The target was an anti-sigma factor antagonist from Mycobacteriales, a type of protein that helps regulate bacterial transcription. Its site was largely helical, with a hydrophobic patch bordered by polar side chains and a glutamate.

Target sequence: MSVAENSTDSFRVDTELQNGAAILTVVGELDLATAPILQDAVDAVRGEATEALVVDLTGVEFLASAGMTVLVQSHQSVPDGVVFSVVATGAATARPLQLVGLDETFPIHASRQDALAATGDARRSDFA

Starting nanobody (VHH) sequence: EVQLVESGGGVVQPGGSLRLSCAASGFTLSDYNLNWYRQAAGIERELIASIIFGLLLQYVDSVKGRFTISRDNSENTMYLQMNSLRAEDTGLYYCAARAIDPSVPGSRRRYWGQGTLVTVSS

Predicted structure:
């Protein structure tokens, strides 16, 4: 079993690597009980994320402050030169993140495509 | 009445230090995410430091290692300690507070100070 899935019965984090980007797809409720599972997934891929760490929350049905804390900690933990971003839409995720001001802390994109495109732009800026 | 009031700005030489204060009245700082912003002439205001959820300290790269955000709940005051100041740190510095609880009404969700001027020049 080469790919480990971080999960409980109703919560999981799926990990994939794509061209130096680590993409964590989160499904279920992200709260005090499940936030450690996301933290473990971030810790497991941080050394592999040479270009970007993307946390995709589009499958998240509920986002509590414990989950937001892991996002801030993950943003703080990426090495220099690694782009951290979040994919979130809608009332369960994007709106709470915006209302507490985290859209000013890290980029929040409407789609995975937008997040990956923004990583490419940031890498081109660093190219010089 | 509700307000944030910054103080501690002034003129300082490069390499010097300043400590900015931001006193809150009419609300409790510990219920809020806390921010410092700066605005140089002709540039959009930028977020430079935060205390998030009462514990997590966040800084933009340009101030990491030089600036420290902190708070004193007994004084209902937050601070920005600025060390190793550079000419490019010149600008208006604003404190702000954003409610941790996203369900609060919009009128109580965010407060701004009026700003304090920091000038770094020889």
């Amino acid at each position: 079993m080469s790919v480990a899935e971080n999960s409980t019965d109703s919560f999981r984090v799926d990990t994939e690597l794509q061209n130096g980007a680590a993409i964590l797809t989160v499904v279920g409720e992200l709260d005090l009980a499940t936030a450690p599972i996301l933290q473990d997934a971030v810790d497991a891929v941080r050394g592999e994320a040479t270009e970007a760490l993307v946390v995709d929350l589009t499958g998240v049905e509920f986002l509590a402050s414990a989950g937001m804390t892991v996002l801030v900690q993950s943003h703080q933990s990426v090495p220099d030169g690694v782009v951290f971003s979040v994919v979130a839409t809608g009332a369960a995720t994007a709106r709470p993140l915006q209302l507490v001001g985290l859209d000013e802390t890290f980029p929040i994109h409407a789609s995975r495509q937008d997040a990956l495109a923004a990583t490419g732009d940031a890498r081109r800026s660093d190219f010089a | 009445e509700v307000q944030l009031v910054e103080s501690g700005g002034g003129v300082v030489q490069p390499g010097g230090s300043l400590r900015l204060s931001c006193a809150a009245s009419g609300f409790t700082l510990s219920d809020y995410n806390l921010n410092w912003y700066r605005q140089a002439a002709g540039i959009e205001r930028e977020l430079i430091a935060s205390i998030i959820f009462g514990l997590l300290l966040q800084y933009v790269d340009s101030v990491k290692g030089r600036f420290t955000i902190s708070r004193d709940n007994s004084e209902n005051t937050m601070y920005l300690q600025m060390n190793s100041l550079r000419a490019e740190d010149t600008g208006l510095y604003y404190c702000a507070a954003r409610a941790i609880d996203p369900s609060v009404p919009g009128s109580r969700r965010r407060y701004w100070g009026q700003g304090t001027l920091v000038t770094v020049s020889s």

Residues are numbered sequentially along each chain, not by an antibody scheme. All structures and outcomes were computed, and none was checked by experiment.

In the starting design, the binder's CDR2 residues Ile52, Phe53 and Leu56 covered a surface including target Met68, Thr69, Val72 and Leu102. CDR3 lay against target Gln98 to Gly101, while framework Tyr37 and Leu47 met target Glu104.

## Round 1: R98E

R98E in CDR3 was predicted to weaken binding. Binder Arg98 had formed a salt bridge with target Glu104, hydrogen-bonded to the backbone of target Gln98 and rested against Gly101. The variant could not be placed reliably, plausibly because glutamate cannot donate that hydrogen bond and would repel Glu104.

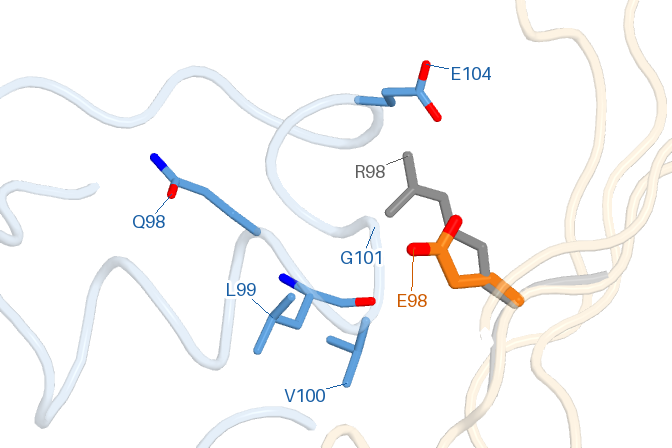
R98E overlaid on the earlier pose, with the old side chain gray, the new one orange, and target Gln98 to Gly101 and Glu104 blue. Each close-up shows one of several predicted models, with close polar atoms joined by dashes; the description keeps to bonds found in a majority of the models.

## Round 2: R110L

Predicted binding was reduced by R110L in CDR3. Binder Arg110 had only grazed target Glu104, yet the leucine variant had no dependable pose. So slight a contact hardly explains the result, though losing a positive charge near the glutamate may have mattered.

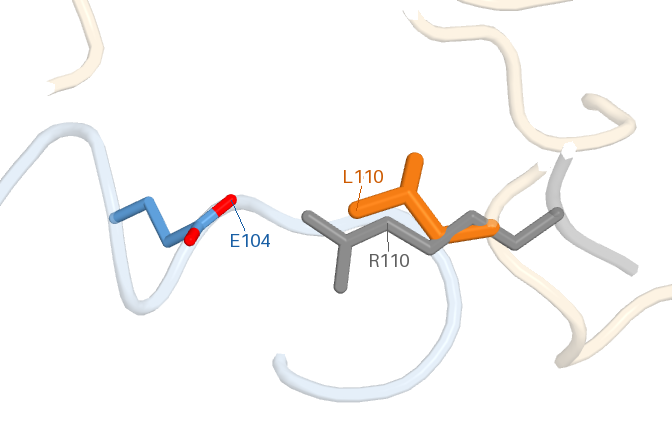
R110L overlaid on the earlier pose, beside target Glu104.

## Round 3: R109F

The neighbouring mutation R109F was predicted to be damaging. Binder Arg109 had lain against target Leu99, and with phenylalanine the binding mode became uncertain. A hydrophobic ring might seem suited to a leucine partner, but apparently could not replace the long, flexible, charged side chain.

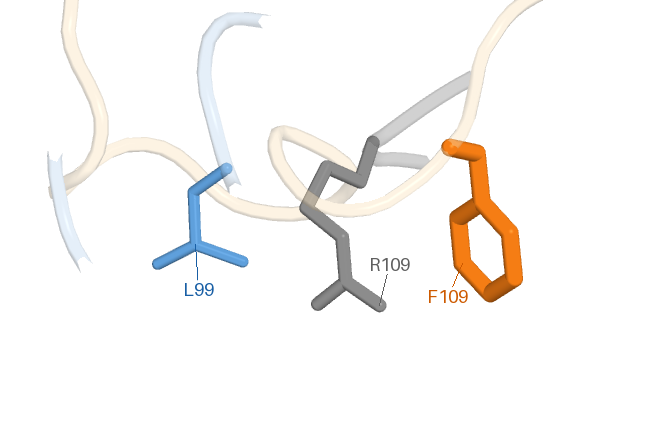
R109F beside target Leu99.

## Round 4: R109D

R109D reduced predicted binding, leaving the starting sequence as the working design. No convincing complex emerged. Aspartate reverses the charge and lacks the aliphatic stretch with which arginine probably met target Leu99.

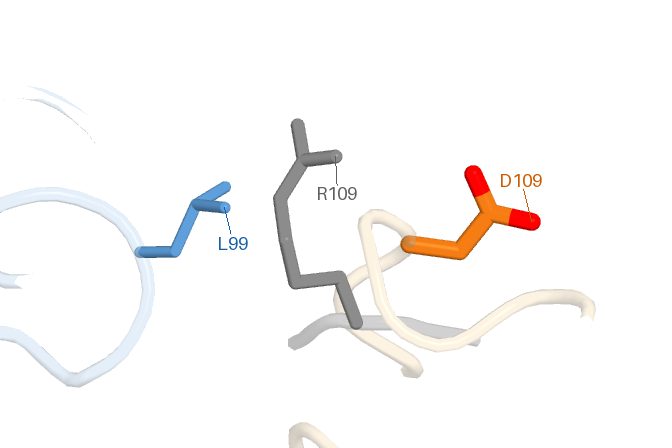
R109D with target Leu99.

## Round 5: L56F

L56F in CDR2 was predicted to strengthen binding greatly and entered the working design. Leucine had touched target Thr69, Val72 and Gln73; phenylalanine kept these and reached Gln76, suggesting that the broader ring covered the helix face better. Elsewhere, binder Phe53 gained contact with target Val72 and binder Arg98 with target Val100, while binder Ile52 lost target Leu102.

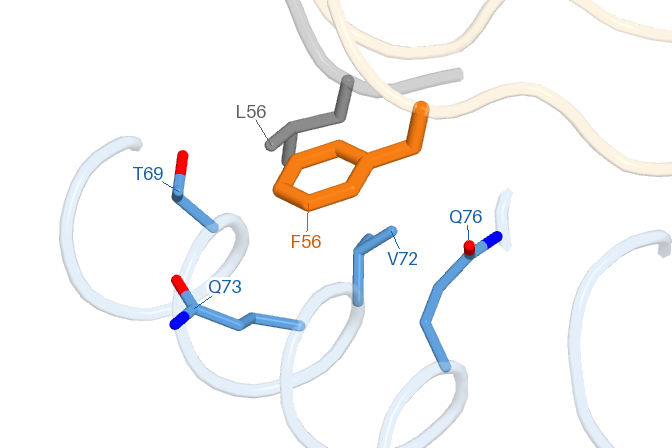
L56F against target Thr69, Val72, Gln73 and Gln76.

## Round 6: N33V

With N33V in CDR1, predicted binding was sharply reduced. Binder Asn33 had hydrogen-bonded to the backbone of target Val100. A valine side chain cannot do this, which may be why the variant found no clear placement.

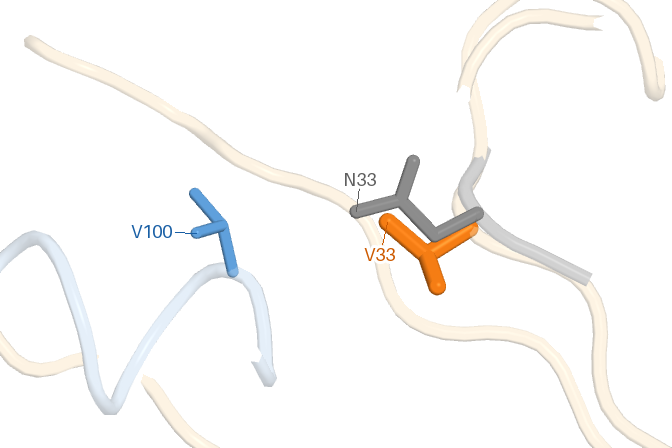
N33V overlaid on the earlier pose, near target Val100.

## Round 7: P102I

P102I in CDR3 was predicted to be advantageous and was carried forward. In the working design, the proline had contacted target Pro96, Leu99 and Val100, whereas isoleucine touched only Pro96 and Leu99. The contacts do not explain the gain; a better hydrophobic fit or a less constrained loop may have contributed.

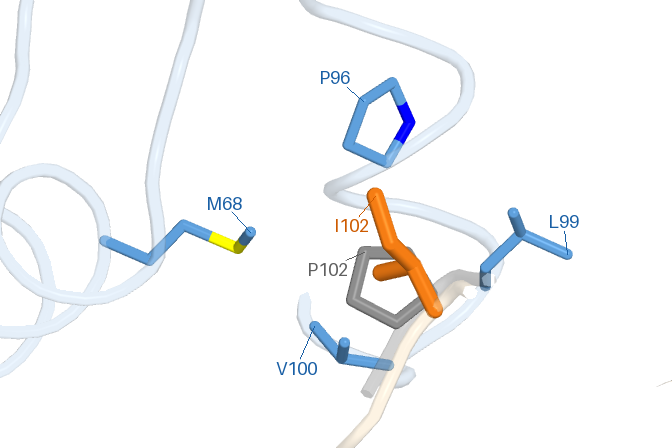
P102I among target Met68, Pro96, Leu99 and Val100.

## Round 8: Q58L

Predicted binding improved with Q58L in CDR2, which was also kept. The glutamine had hydrogen-bonded to target His75 and the Thr105 backbone. Leucine instead nestled against target Gln76 and the C-terminal Phe127 and Ala128.

Binder Leu47 and Ser50 also gained contact with Phe127, and binder Tyr59 formed a backbone-to-backbone hydrogen bond with Ala128. Binder Ile52 lost target Thr105, and binder Leu57 lost its backbone hydrogen bond to target Gln76. Engaging the target's hydrophobic tail seemed to outweigh these losses.

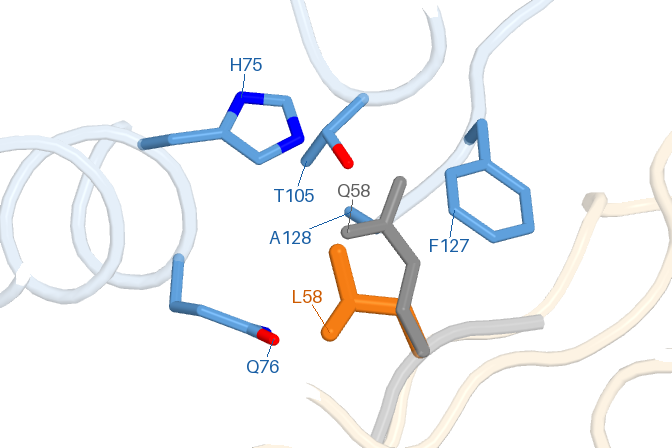
Q58L with target His75, Gln76, Thr105, Phe127 and Ala128.

## Round 9: S50N

S50N in CDR2 was predicted to be highly damaging. Binder Ser50 had sat against target Phe127, and the variant gave no trustworthy pose. The larger amide may have crowded the space occupied by that ring.

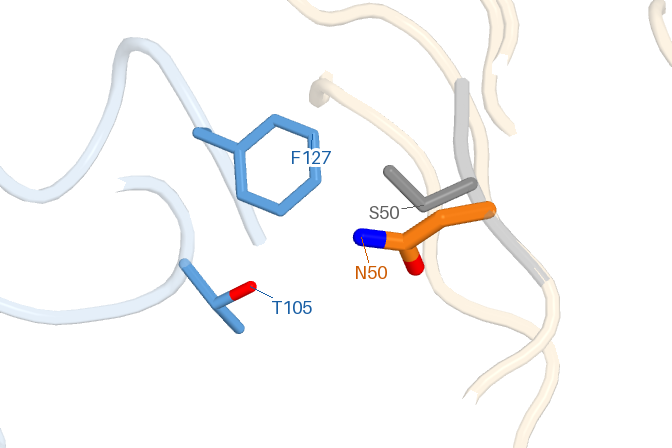
S50N near target Thr105 and Phe127.

## Round 10: R109M

R109M was predicted to weaken binding substantially. By this stage, binder Arg109 both touched target Leu99 and hydrogen-bonded to its backbone. Methionine kept no consistent contact with the target, suggesting that length and flexibility were insufficient without arginine's polar tip.

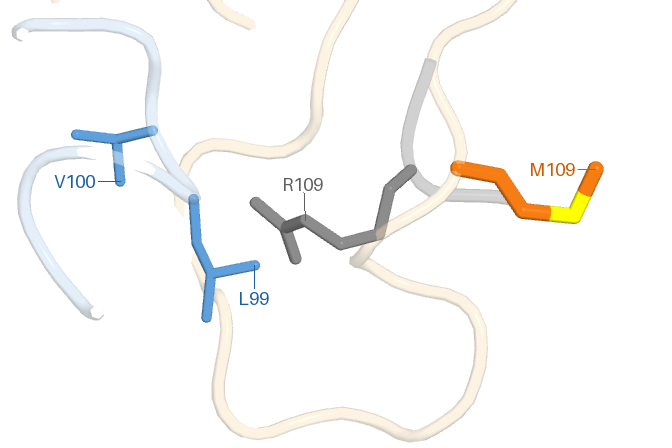
R109M beside target Leu99 and Val100.

## Round 11: F53L

Predicted binding fell steeply with F53L in CDR2. Binder Phe53 had spanned target Met68, Thr69, Val72 and Leu102, and with leucine the complex could not be modelled with confidence. Although still hydrophobic, the smaller side chain probably could not fill this patch.

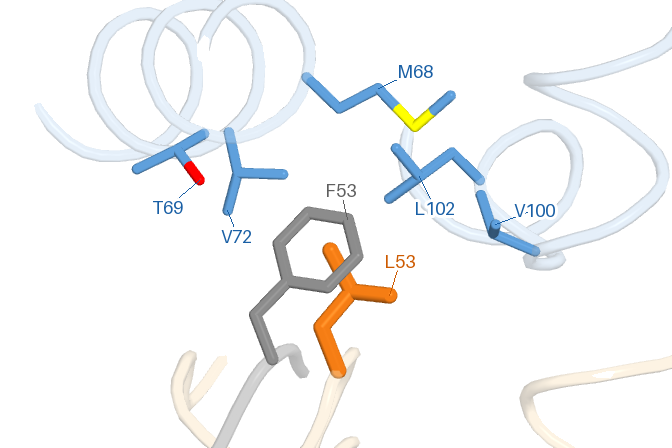
F53L among target Met68, Thr69, Val72, Val100 and Leu102.

## Round 12: F56S

F56S greatly reduced predicted binding. The binder's ring had covered target Thr69, Val72 and Gln73, while the serine variant had no well-defined pose. A small polar side chain would presumably leave that helix face exposed.

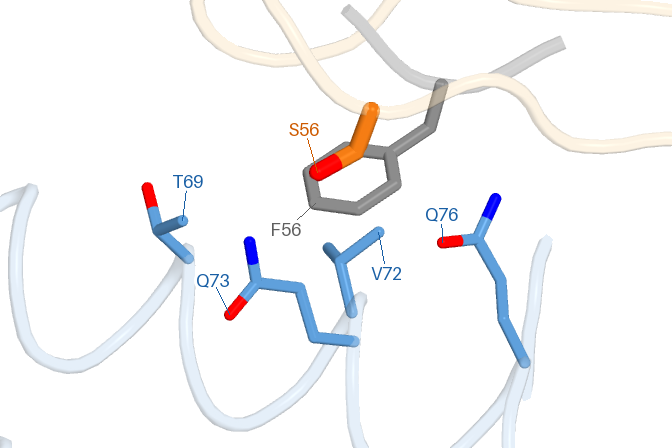
F56S facing target Thr69, Val72, Gln73 and Gln76.

## Round 13: R109Y

R109Y was predicted to be damaging. Tyrosine still leaned on target Leu99 but lacked arginine's hydrogen bond to its backbone. Binder Arg98 also lost its packing against target Leu99, Val100 and Gly101, so Arg109 may have helped to seat more of CDR3.

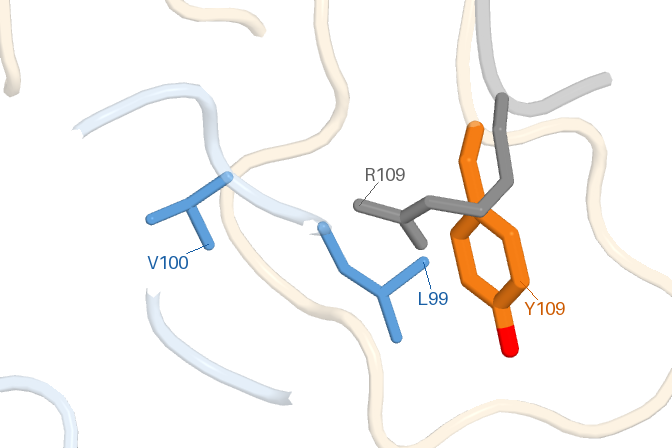
R109Y with target Leu99 and Val100.

## Round 14: N33V

Repeated in the updated working design, N33V was predicted to weaken binding severely. Binder Asn33 had retained its hydrogen bond to the target Val100 backbone, and the variant's placement was again unresolved. The mutations kept since round 6 apparently could not compensate for losing this bond.

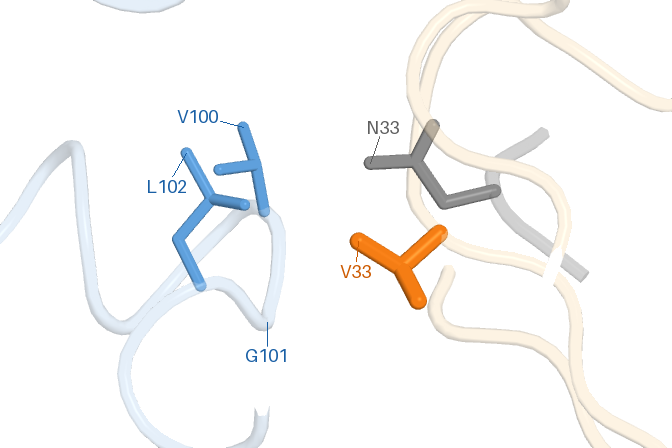
N33V near target Val100, Gly101 and Leu102.

## Round 15: F56L

F56L, which restored the starting residue, markedly reduced predicted binding. Like phenylalanine, leucine touched target Thr69, Val72 and Gln73, but binder Leu47, Ser50 and Leu58 all lost target Phe127. In exchange, binder Ile52 met target Leu102, binder Leu58 met target Thr105, and the binder Leu57 backbone hydrogen-bonded to target Gln76. The ring may therefore have helped position CDR2 to receive the target's tail.

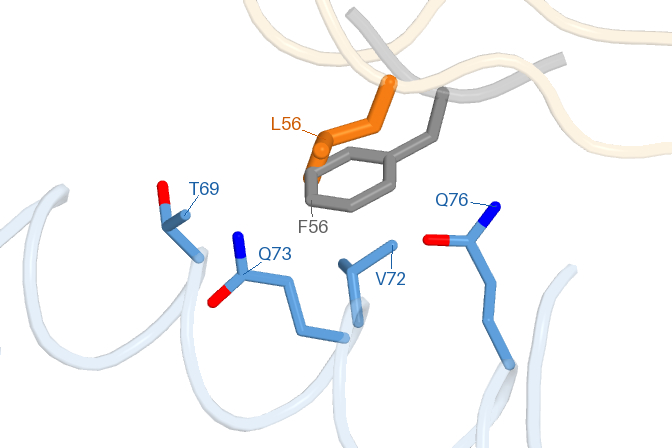
F56L against target Thr69, Val72, Gln73 and Gln76.

## The final design

The best design in the series was L56F+Q58L+P102I. Its predicted binding was much improved over the start, and its interface was modelled with confidence.

Final sequence: EVQLVESGGGVVQPGGSLRLSCAASGFTLSDYNLNWYRQAAGIERELIASIIFGLFLLYVDSVKGRFTISRDNSENTMYLQMNSLRAEDTGLYYCAARAIDISVPGSRRRYWGQGTLVTVSS

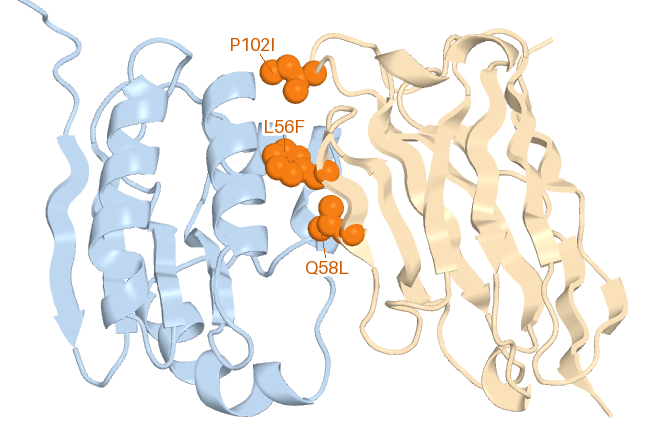
The final complex, with the target pale blue, the binder pale orange and the side chains that differ from the start as orange spheres.

## What the target wants from a binder

On the helical patch around target Val72, the predictions favored phenylalanine at binder positions 53 and 56, where even leucine fell far short. Near target Phe127, they preferred hydrophobic Leu58 to glutamine and small Ser50 to asparagine. Binder Tyr59, Asp61 and Lys64 also hydrogen-bonded to the backbone of the target's tail, although none was varied. Beside target Pro96 and Leu99, binder Ile102 was preferred to proline.

The target backbone from Gln98 to Val100 appeared to call for hydrogen-bonding side chains, supplied by binder Asn33, Arg98 and Arg109. Target Glu104 was matched in the final model by salt bridges from binder Arg98 and Arg110 and a hydrogen bond from binder Tyr37.

For the binder, the predictions argued against shrinking either CDR2 phenylalanine, crowding position 50, removing the amide at position 33, or exchanging these CDR3 arginines for acidic or hydrophobic residues. At position 109, aromatic, acidic and flexible nonpolar replacements all reduced predicted binding.